An isoleucine on an exposed strand sat at the heart of the site, offering its backbone for strand pairing and its side chain for hydrophobic contact. It belonged to the target, the Tle cognate immunity protein 4 C-terminal domain-containing protein from Pandoraea sp.

Target sequence: MDQYPDLGLRIYSKALTPDGSDKTLLERAAQVESQFSVDVLRKGNVALADMAAQEWLTTGSDKHDNLTLLFRVESMRADPSFVRPLISIKLKTGGQLTGGPGEGKYVASSLTPREAIALWDAIVSSIRVRPNAVRSASSSDQSV

Starting minibinder, 63 residues: GYIAIDNFNAIEILKKAGFKYALIEFDFDEDTGDEDLKIDFKNKYSDEILAKIDDNTYFIRLQ

Predicted starting complex, target first:
């Protein structure tokens, strides 16, 4: 009972956008913001693994008045591929638990928005290309 | 050369922040060879994995 996740972290790396859309993260965010009241803590350009990326940091309340935080970043690759995929990270804390222990329960964020932003900045800046990332057979392609 | 994401730094940051538990999901293309990342994660964090929710999702202790 007391072993519920404090947060969820998803790391996405694929040749296609998550929904097959050619719209950027902030273009999709603008559509959501035009249709719903969204509390935006921060949005804009950021670096992710030395790539240009966009972030969209939101806060809200669930139906039980719990503080919820949902932070997203997505790389700005014009031509995603298996060699150069789209990279995305999502951090969720508070709200309805999904996919694990406590699924369906509503919890408050254990972090204030300020604390969550500091954590997020540390996580995003920590993402890097793995040492020995050339395990694939494409190493014969010279990358000069 | 593939760009491979090293999410182990993120997990160590969560540990330093004092969280007890996290739900970690890797959402990678099956045909990109990302299985090595999952193997490395399981090897490094084998003692911290409390449950495997599915092939891509792990419930971990961060202590």

All structures and binding effects here were predicted by computation, not measured at the bench.

In the starting model, the binder's first strand paired with the target from Leu7 to Ser13. Its first helix lay against target Leu119, Ala122 and Ile123, and its N-terminal loop followed the backbone of target Arg128 and Arg130.

When N7A and T32L were modeled, the complex was stabilized. Binder Thr32 had made no lasting contact, whereas leucine reached from that loop to target Ser13, Lys14, Ala15, Phe82 and Pro85. In the first helix, binder Ala7 touched target Ile11, as asparagine had. The newly covered, partly hydrophobic patch seemed the likelier source of the gain, though the edits were not separated. Both were carried forward.

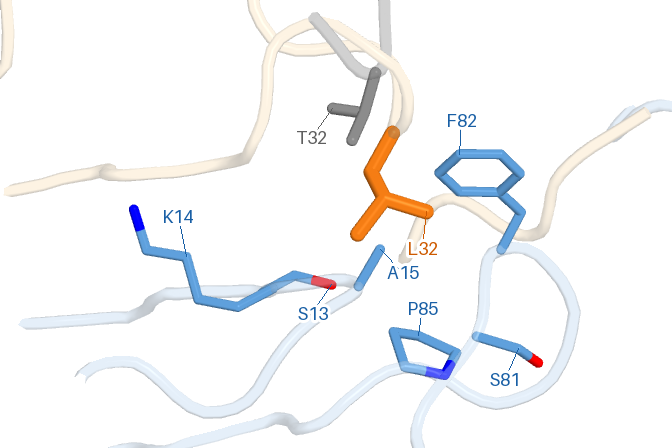
T32L beside target Ser13, Lys14, Ala15, Phe82 and Pro85, with the old side chain gray, the new one orange and target residues blue. In every panel, a dashed line is a polar contact in that particular model; the text goes by what most predictions agree on, which may be fewer bonds.

The model said F28N with D29Q greatly weakened the interface. Binder Phe28, on the first strand, had rested on target Ile11, Tyr12 and Ser13, while binder Asp29 had bonded to target Ser13, Lys14 and Ala15. The variant could not be placed reliably, so its contacts were unknown. Disturbing the end of the paired strand was a plausible cause.

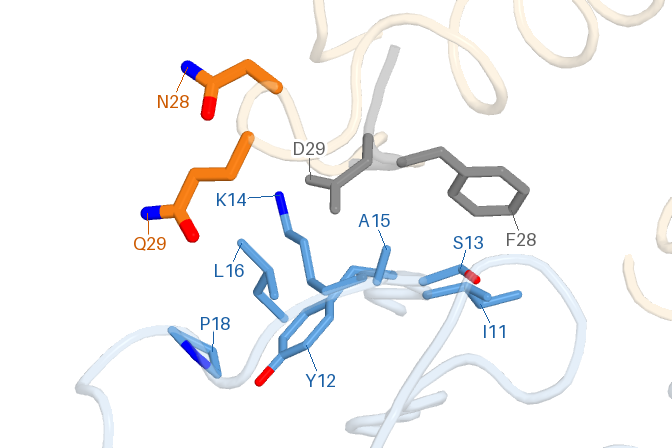
D29Q and F28N near target Ile11 through Ala15, with the variant laid onto the earlier design's pose.

Relative to the best design so far, D6Y with F28Q made the predicted interaction far weaker. Binder Asp6 had tied the N-terminal loop to target Arg128 through its backbone. No trustworthy arrangement emerged. A polar residue had again replaced binder Phe28, suggesting a need for hydrophobic character there, but the bulky tyrosine could also have contributed.

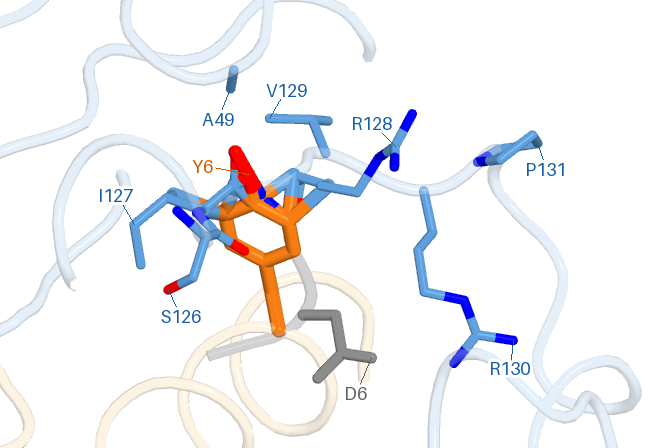
D6Y near target Ile127, Arg128, Val129 and Arg130.

Tried D6E, D29E, D36S and F59L; binding dropped sharply, per the model. Binder Glu29 kept the backbone bond to target Ser13 but lost aspartate's salt bridge to target Lys14 and hydrogen bond to target Ala15. Binder Glu6 and Leu59 retained the earlier contacts, and Ser36 gave up only a marginal one with target Arg130. Side-chain length at binder position 29 may therefore have mattered, even with the charge preserved.

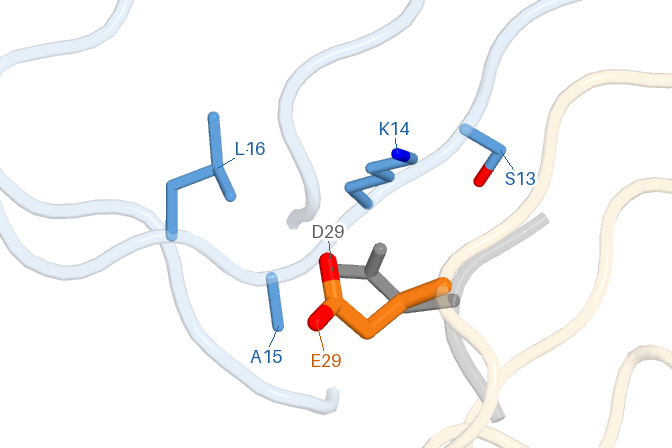
D29E beside target Ser13, Lys14, Ala15 and Leu16.

Assessed the N9I and D27S variant; the computed verdict was strongly detrimental. In the first helix, binder Ile9 could not reproduce asparagine's hydrogen bond to the backbone of target Ser126. Binder Ser27 preserved strand pairing, but target Lys14 lost its salt bridges to binder positions 27 and 29, and binder Leu32 left target Phe82. The contacts did not reveal which loss mattered.

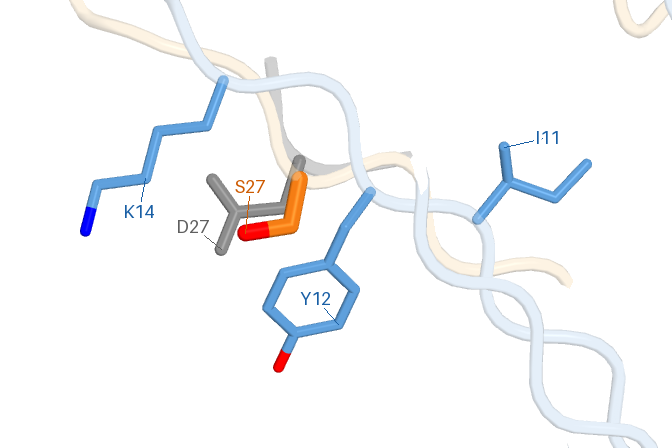
D27S beside target Ile11, Tyr12 and Lys14.

When F19W and F28S were modeled, the complex was severely destabilized. Binder Phe19 had nestled from its loop among target Leu7, Leu111 and Leu119, and the variant found no dependable placement. Tryptophan may have been too large for that leucine cluster, or serine too small and polar to replace binder Phe28.

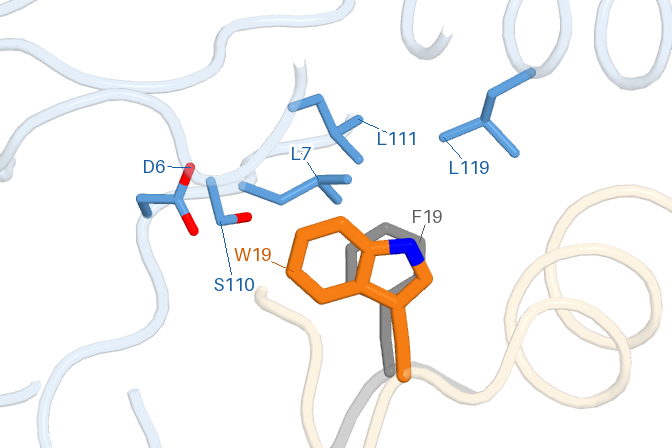
F19W among target Leu7, Leu111 and Leu119.

The model said D6P, F28L, D40N and I53F together weakened the interface greatly. Proline removed the backbone NH at binder position 6, which had paired with target Arg128, and asparagine removed the charge with which binder Asp40 had engaged target Arg130. Binder Phe28 had lain along the target strand, while binder Ile53 had only grazed target Gly100. Without a credible complex, no single edit could be blamed.

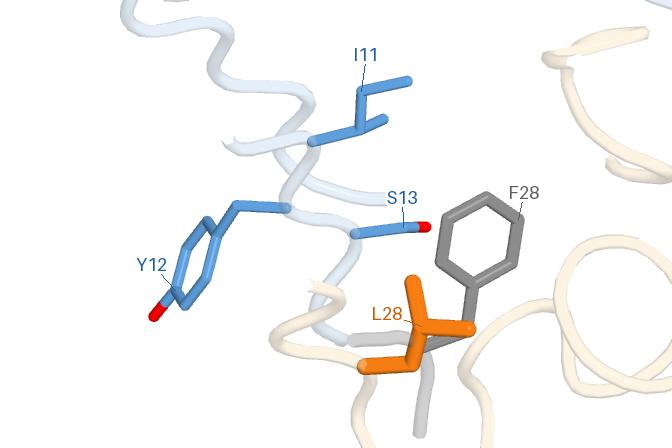
F28L beside target Ile11, Tyr12 and Ser13.

Relative to the best design so far, E25I with I53A made the predicted interaction weaker. Binder Ile25 kept glutamate's backbone bonds to target Leu9 and Ile11 and still touched target Arg10, while binder position 53 stayed peripheral. A hydrocarbon was perhaps a poor neighbor for that arginine, although hydrogen bonds to target Phe82, Ser126 and Val134 also disappeared elsewhere.

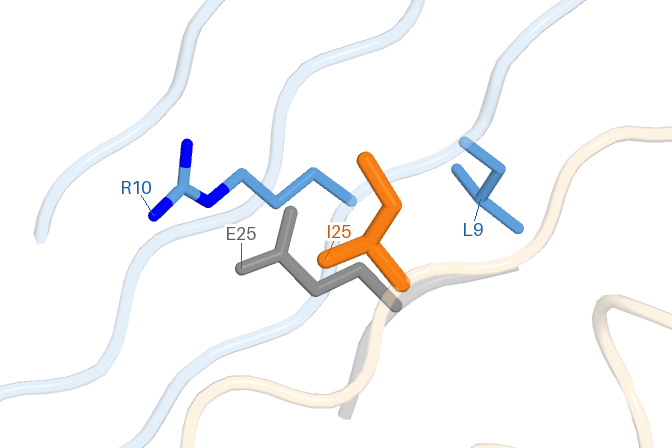
E25I beside target Leu9 and Arg10.

Tried I3Y with D40F; modeled binding fell steeply. Binder Ile3 had bonded to the backbone of target Phe82 and leaned on target Val83, Pro85 and Val129, whereas tyrosine met target Val134. In the second helix, binder Phe40 offered nothing in place of the salt bridge to target Arg130. Losing that charge pair was a plausible cost, but was not isolated.

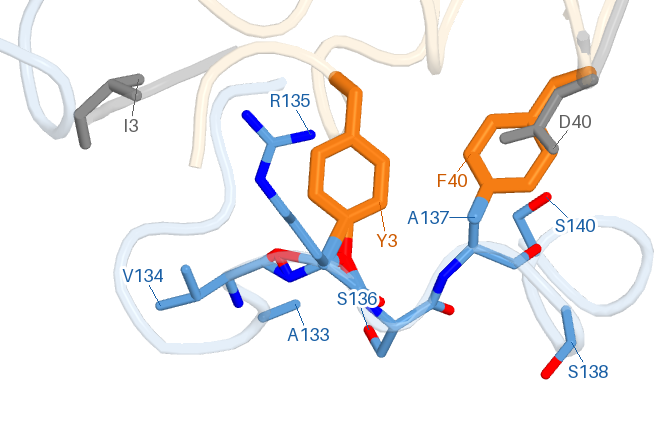
I3Y and D40F near target Ala133, Val134 and Arg135, with the old binder laid onto the new pose.

Assessed the E25K, D29N, L37M and D40E variant; the predicted effect was very detrimental. Binder Lys25 brought a positive charge close to target Arg10, and binder Asn29 merely brushed target Ser13, losing aspartate's bonds. Binder Glu40 maintained the salt bridge to target Arg130, while binder Met37 had no persistent contact. Repulsion and a loosened loop could both have contributed.

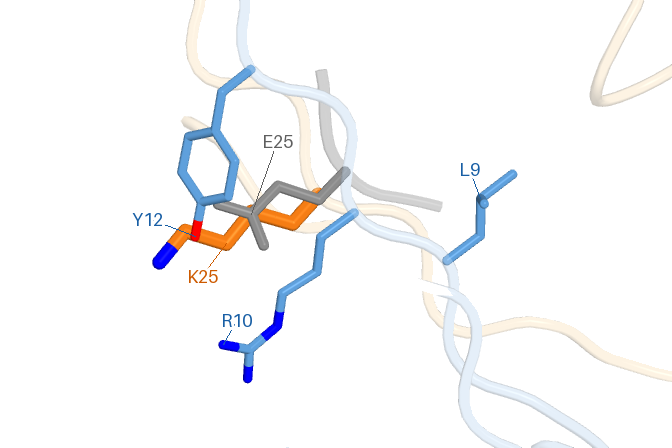
E25K beside target Leu9, Arg10 and Tyr12.

When Y2K, I3V, L14G and D27T were modeled, the complex was about as stable as before, and the edits were not kept. Binder Lys2 let go of target Phe82 and Val134, binder Val3 stayed against target Val83 and Val129, and binder Gly14 scarcely reached target Leu7 and Leu119. Binder Thr27 preserved strand pairing, but the salt bridges to target Lys14 vanished. They seemed dispensable here, though new contacts from binder Phe19 and Lys20 to target Asp6 may have compensated.

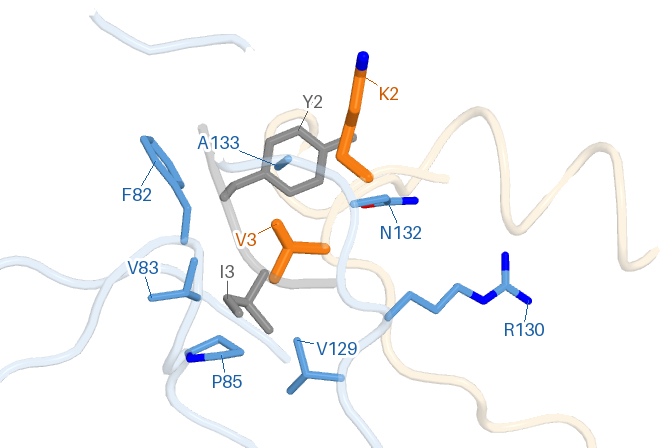
I3V and Y2K near target Phe82, Val83, Val129 and Ala133.

The model said D29V with L32F weakened the interface substantially. Binder Val29 lost aspartate's bonds to target Ser13, Lys14 and Ala15, and binder Phe32 failed to settle where leucine had covered target Phe82 and Pro85. Hydrophobicity alone was apparently insufficient in this loop, where shape and polar bonding probably mattered too.

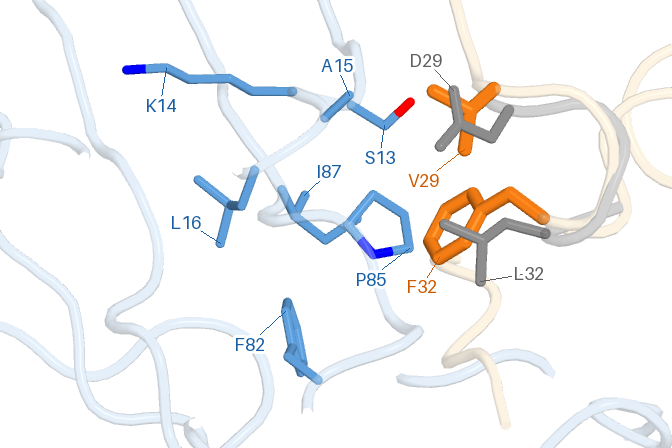
D29V and L32F near target Ser13, Lys14, Ala15, Phe82 and Pro85.

Relative to the best design so far, I3Y with E25Q made the predicted interaction stronger. Binder Tyr3 exchanged isoleucine's contacts around target Val83 for a place against target Arg130, and binder Gln25 added a hydrogen bond to target Arg10 while keeping its strand pairing. Aromatic rings and amide oxygens both suit arginine, so either could have helped. The earlier setback with I3Y now looked more attributable to D40F or to that combination. Both edits were carried forward.

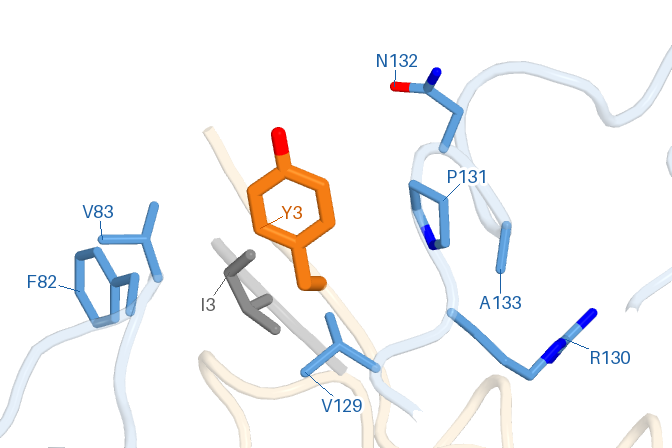
I3Y near target Phe82, Val83, Val129 and Arg130.

Tried Y3I, L14I, Q25E and L32T; binding dropped, per the model. Binder Thr32 abandoned the patch around target Phe82 and Pro85, and binder Glu25 lacked glutamine's hydrogen bond to target Arg10. Binder Ile3 moved back toward target Pro85 and Val129, while binder Ile14 traded target Leu119 for Leu9 and Ile123. The vacated patch was the clearest loss, though only one candidate cause.

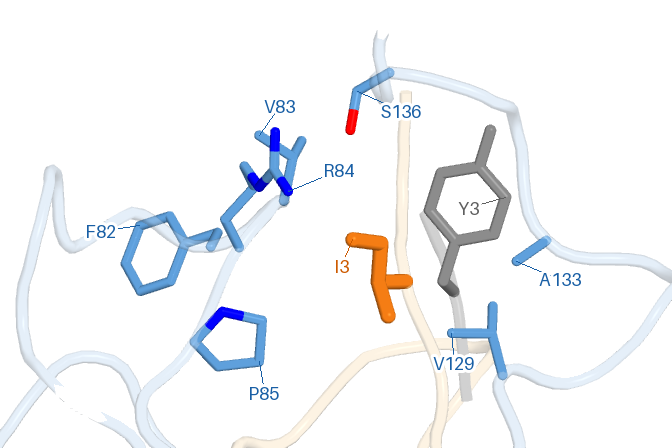
Y3I near target Val83, Arg84, Pro85 and Val129.

Assessed the G1V and I5Y variant; the computed verdict was severely detrimental. Binder Gly1 had only skimmed target Arg135, but binder Ile5 had tucked against target Pro85, Ile87 and Val129. The new complex was too uncertain to read. Tyrosine may have been too bulky for that hydrophobic recess.

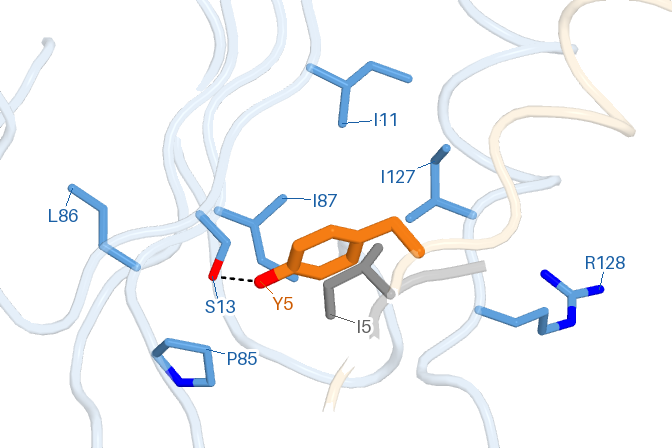
I5Y among target Ile11, Pro85, Ile87 and Ile127.

When A10N and F26W were modeled, the complex was greatly destabilized. Binder Ala10 had faced target Ile123 from the helix, and binder Phe26 had met target Ile11 from the strand. No reliable binding geometry remained. Both edits enlarged side chains at hydrophobic contacts, and one added polarity, so crowding or a buried amide could have been responsible.

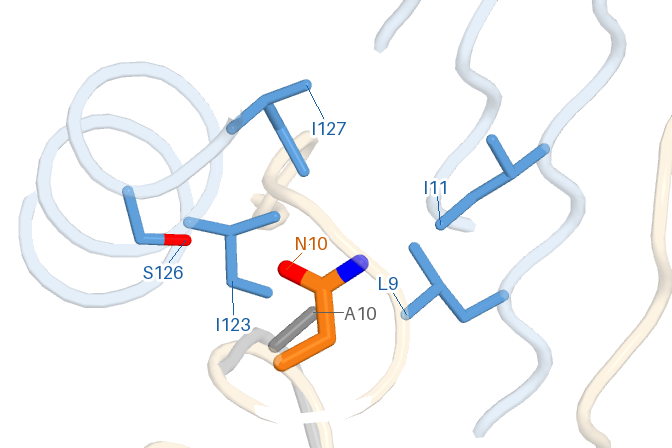
A10N near target Ile11, Ile123, Ser126 and Ile127, with the variant laid onto the earlier design's pose.

The model said G1L with I5W left the interface far weaker. Binder Leu1 found no stable partner. Binder Trp5 kept contact with target Ile87, exchanged target Pro85 and Val129 for Ile11 and Ile127, and hydrogen-bonded to target Ser13. Those contacts alone did not explain the decline. Binder Asp6 and Phe28 eased away from target Arg128 and Tyr12, respectively, hinting that the large ring displaced its neighbors.

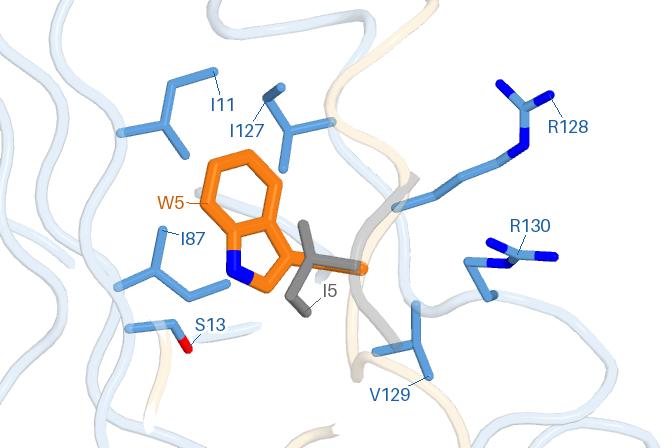
I5W among target Ile11, Ser13, Ile87 and Ile127.

Relative to the best design so far, G1E with L32T made the predicted interaction much weaker. Binder Glu1 stayed at the fringe, as glycine had. Of leucine's partners, binder Thr32 retained only target Phe82, and binder Asp29 lost its salt bridge to target Lys14. This again pointed toward the value of binder Leu32, although a cost from replacing Gly1 could not be excluded.

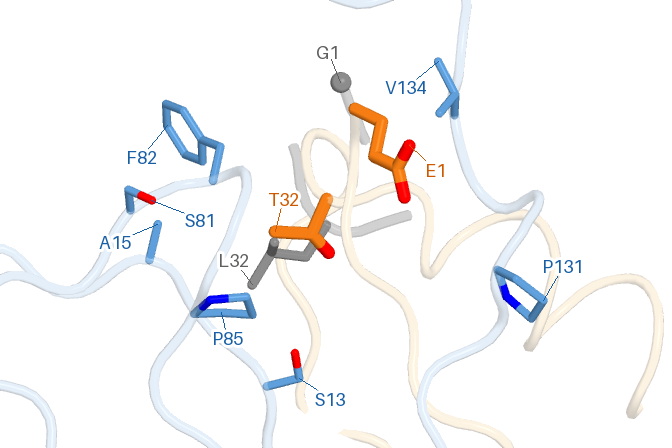
L32T and G1E near target Ser13, Phe82, Pro85 and Val134.

Tried I13V, L23I, Q25E and F28L; binding rose, per the model. Binder Glu25 now formed a salt bridge with target Arg10 and a hydrogen bond with target Tyr12. Binder Val13 kept the helix contacts with target Ala122 and Ile123, and binder Ile23 stayed paired while shifting from target Gly99 to Pro5. Binder Leu28 only grazed target Ile11 and Ser13, so the ring was not essential here. Glutamate had not bonded to target Tyr12 in the earlier best designs, suggesting that its fit depended on the accompanying edits. All four were kept.

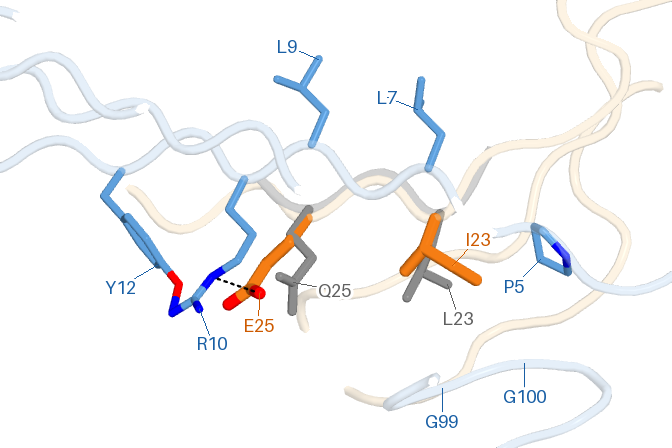
L23I and Q25E near target Pro5, Leu9, Arg10, Tyr12 and Gly99.

That variant was the best overall, with a confidently modeled interface and far better predicted binding than the start. It carried I3Y, N7A, I13V, L23I, F28L and T32L, with binder position 25 back at glutamate.

Final sequence: GYYAIDAFNAIEVLKKAGFKYAIIEFDLDEDLGDEDLKIDFKNKYSDEILAKIDDNTYFIRLQ

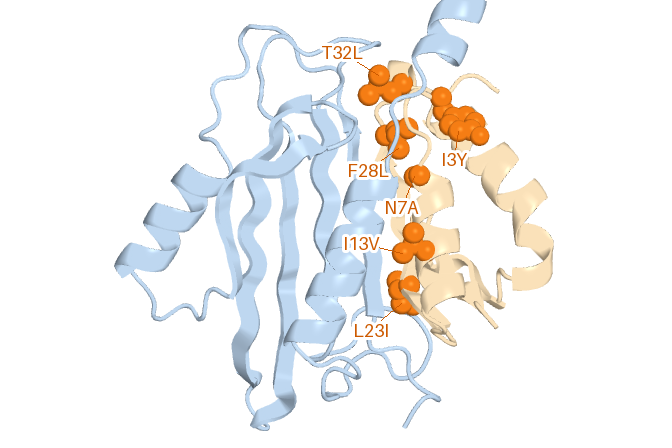
The whole final complex, with the target pale blue, the binder pale orange and side chains that differ from the start as orange spheres.

The predictions favored a binder whose positions 23, 25, 27 and 29 paired with the target backbone from Leu7 to Ser13. Along that stretch, they preferred glutamate or glutamine at binder position 25, facing target Arg10, and aspartate at 29, within reach of target Ala15. Binder Leu32 covered target Phe82 and Pro85. Binder Ile5 fitted against target Ile87, flanked by backbone bonds to target Arg128 and Arg130, with binder Tyr3 resting on the latter. Hydrophobic side chains at binder positions 13, 14 and 19 met the target helix and nearby leucines.

The predictions disfavored large aromatics at binder position 5, lysine or isoleucine at 25, polar residues at 28, and the replacements tried for Asp29 and Leu32. Variants that enlarged binder Ala10, Phe19 or Phe26, or altered Gly1, Asp6, Asn9 or Asp40, also fared poorly. Because every variant combined edits, each of these preferences remained an inference.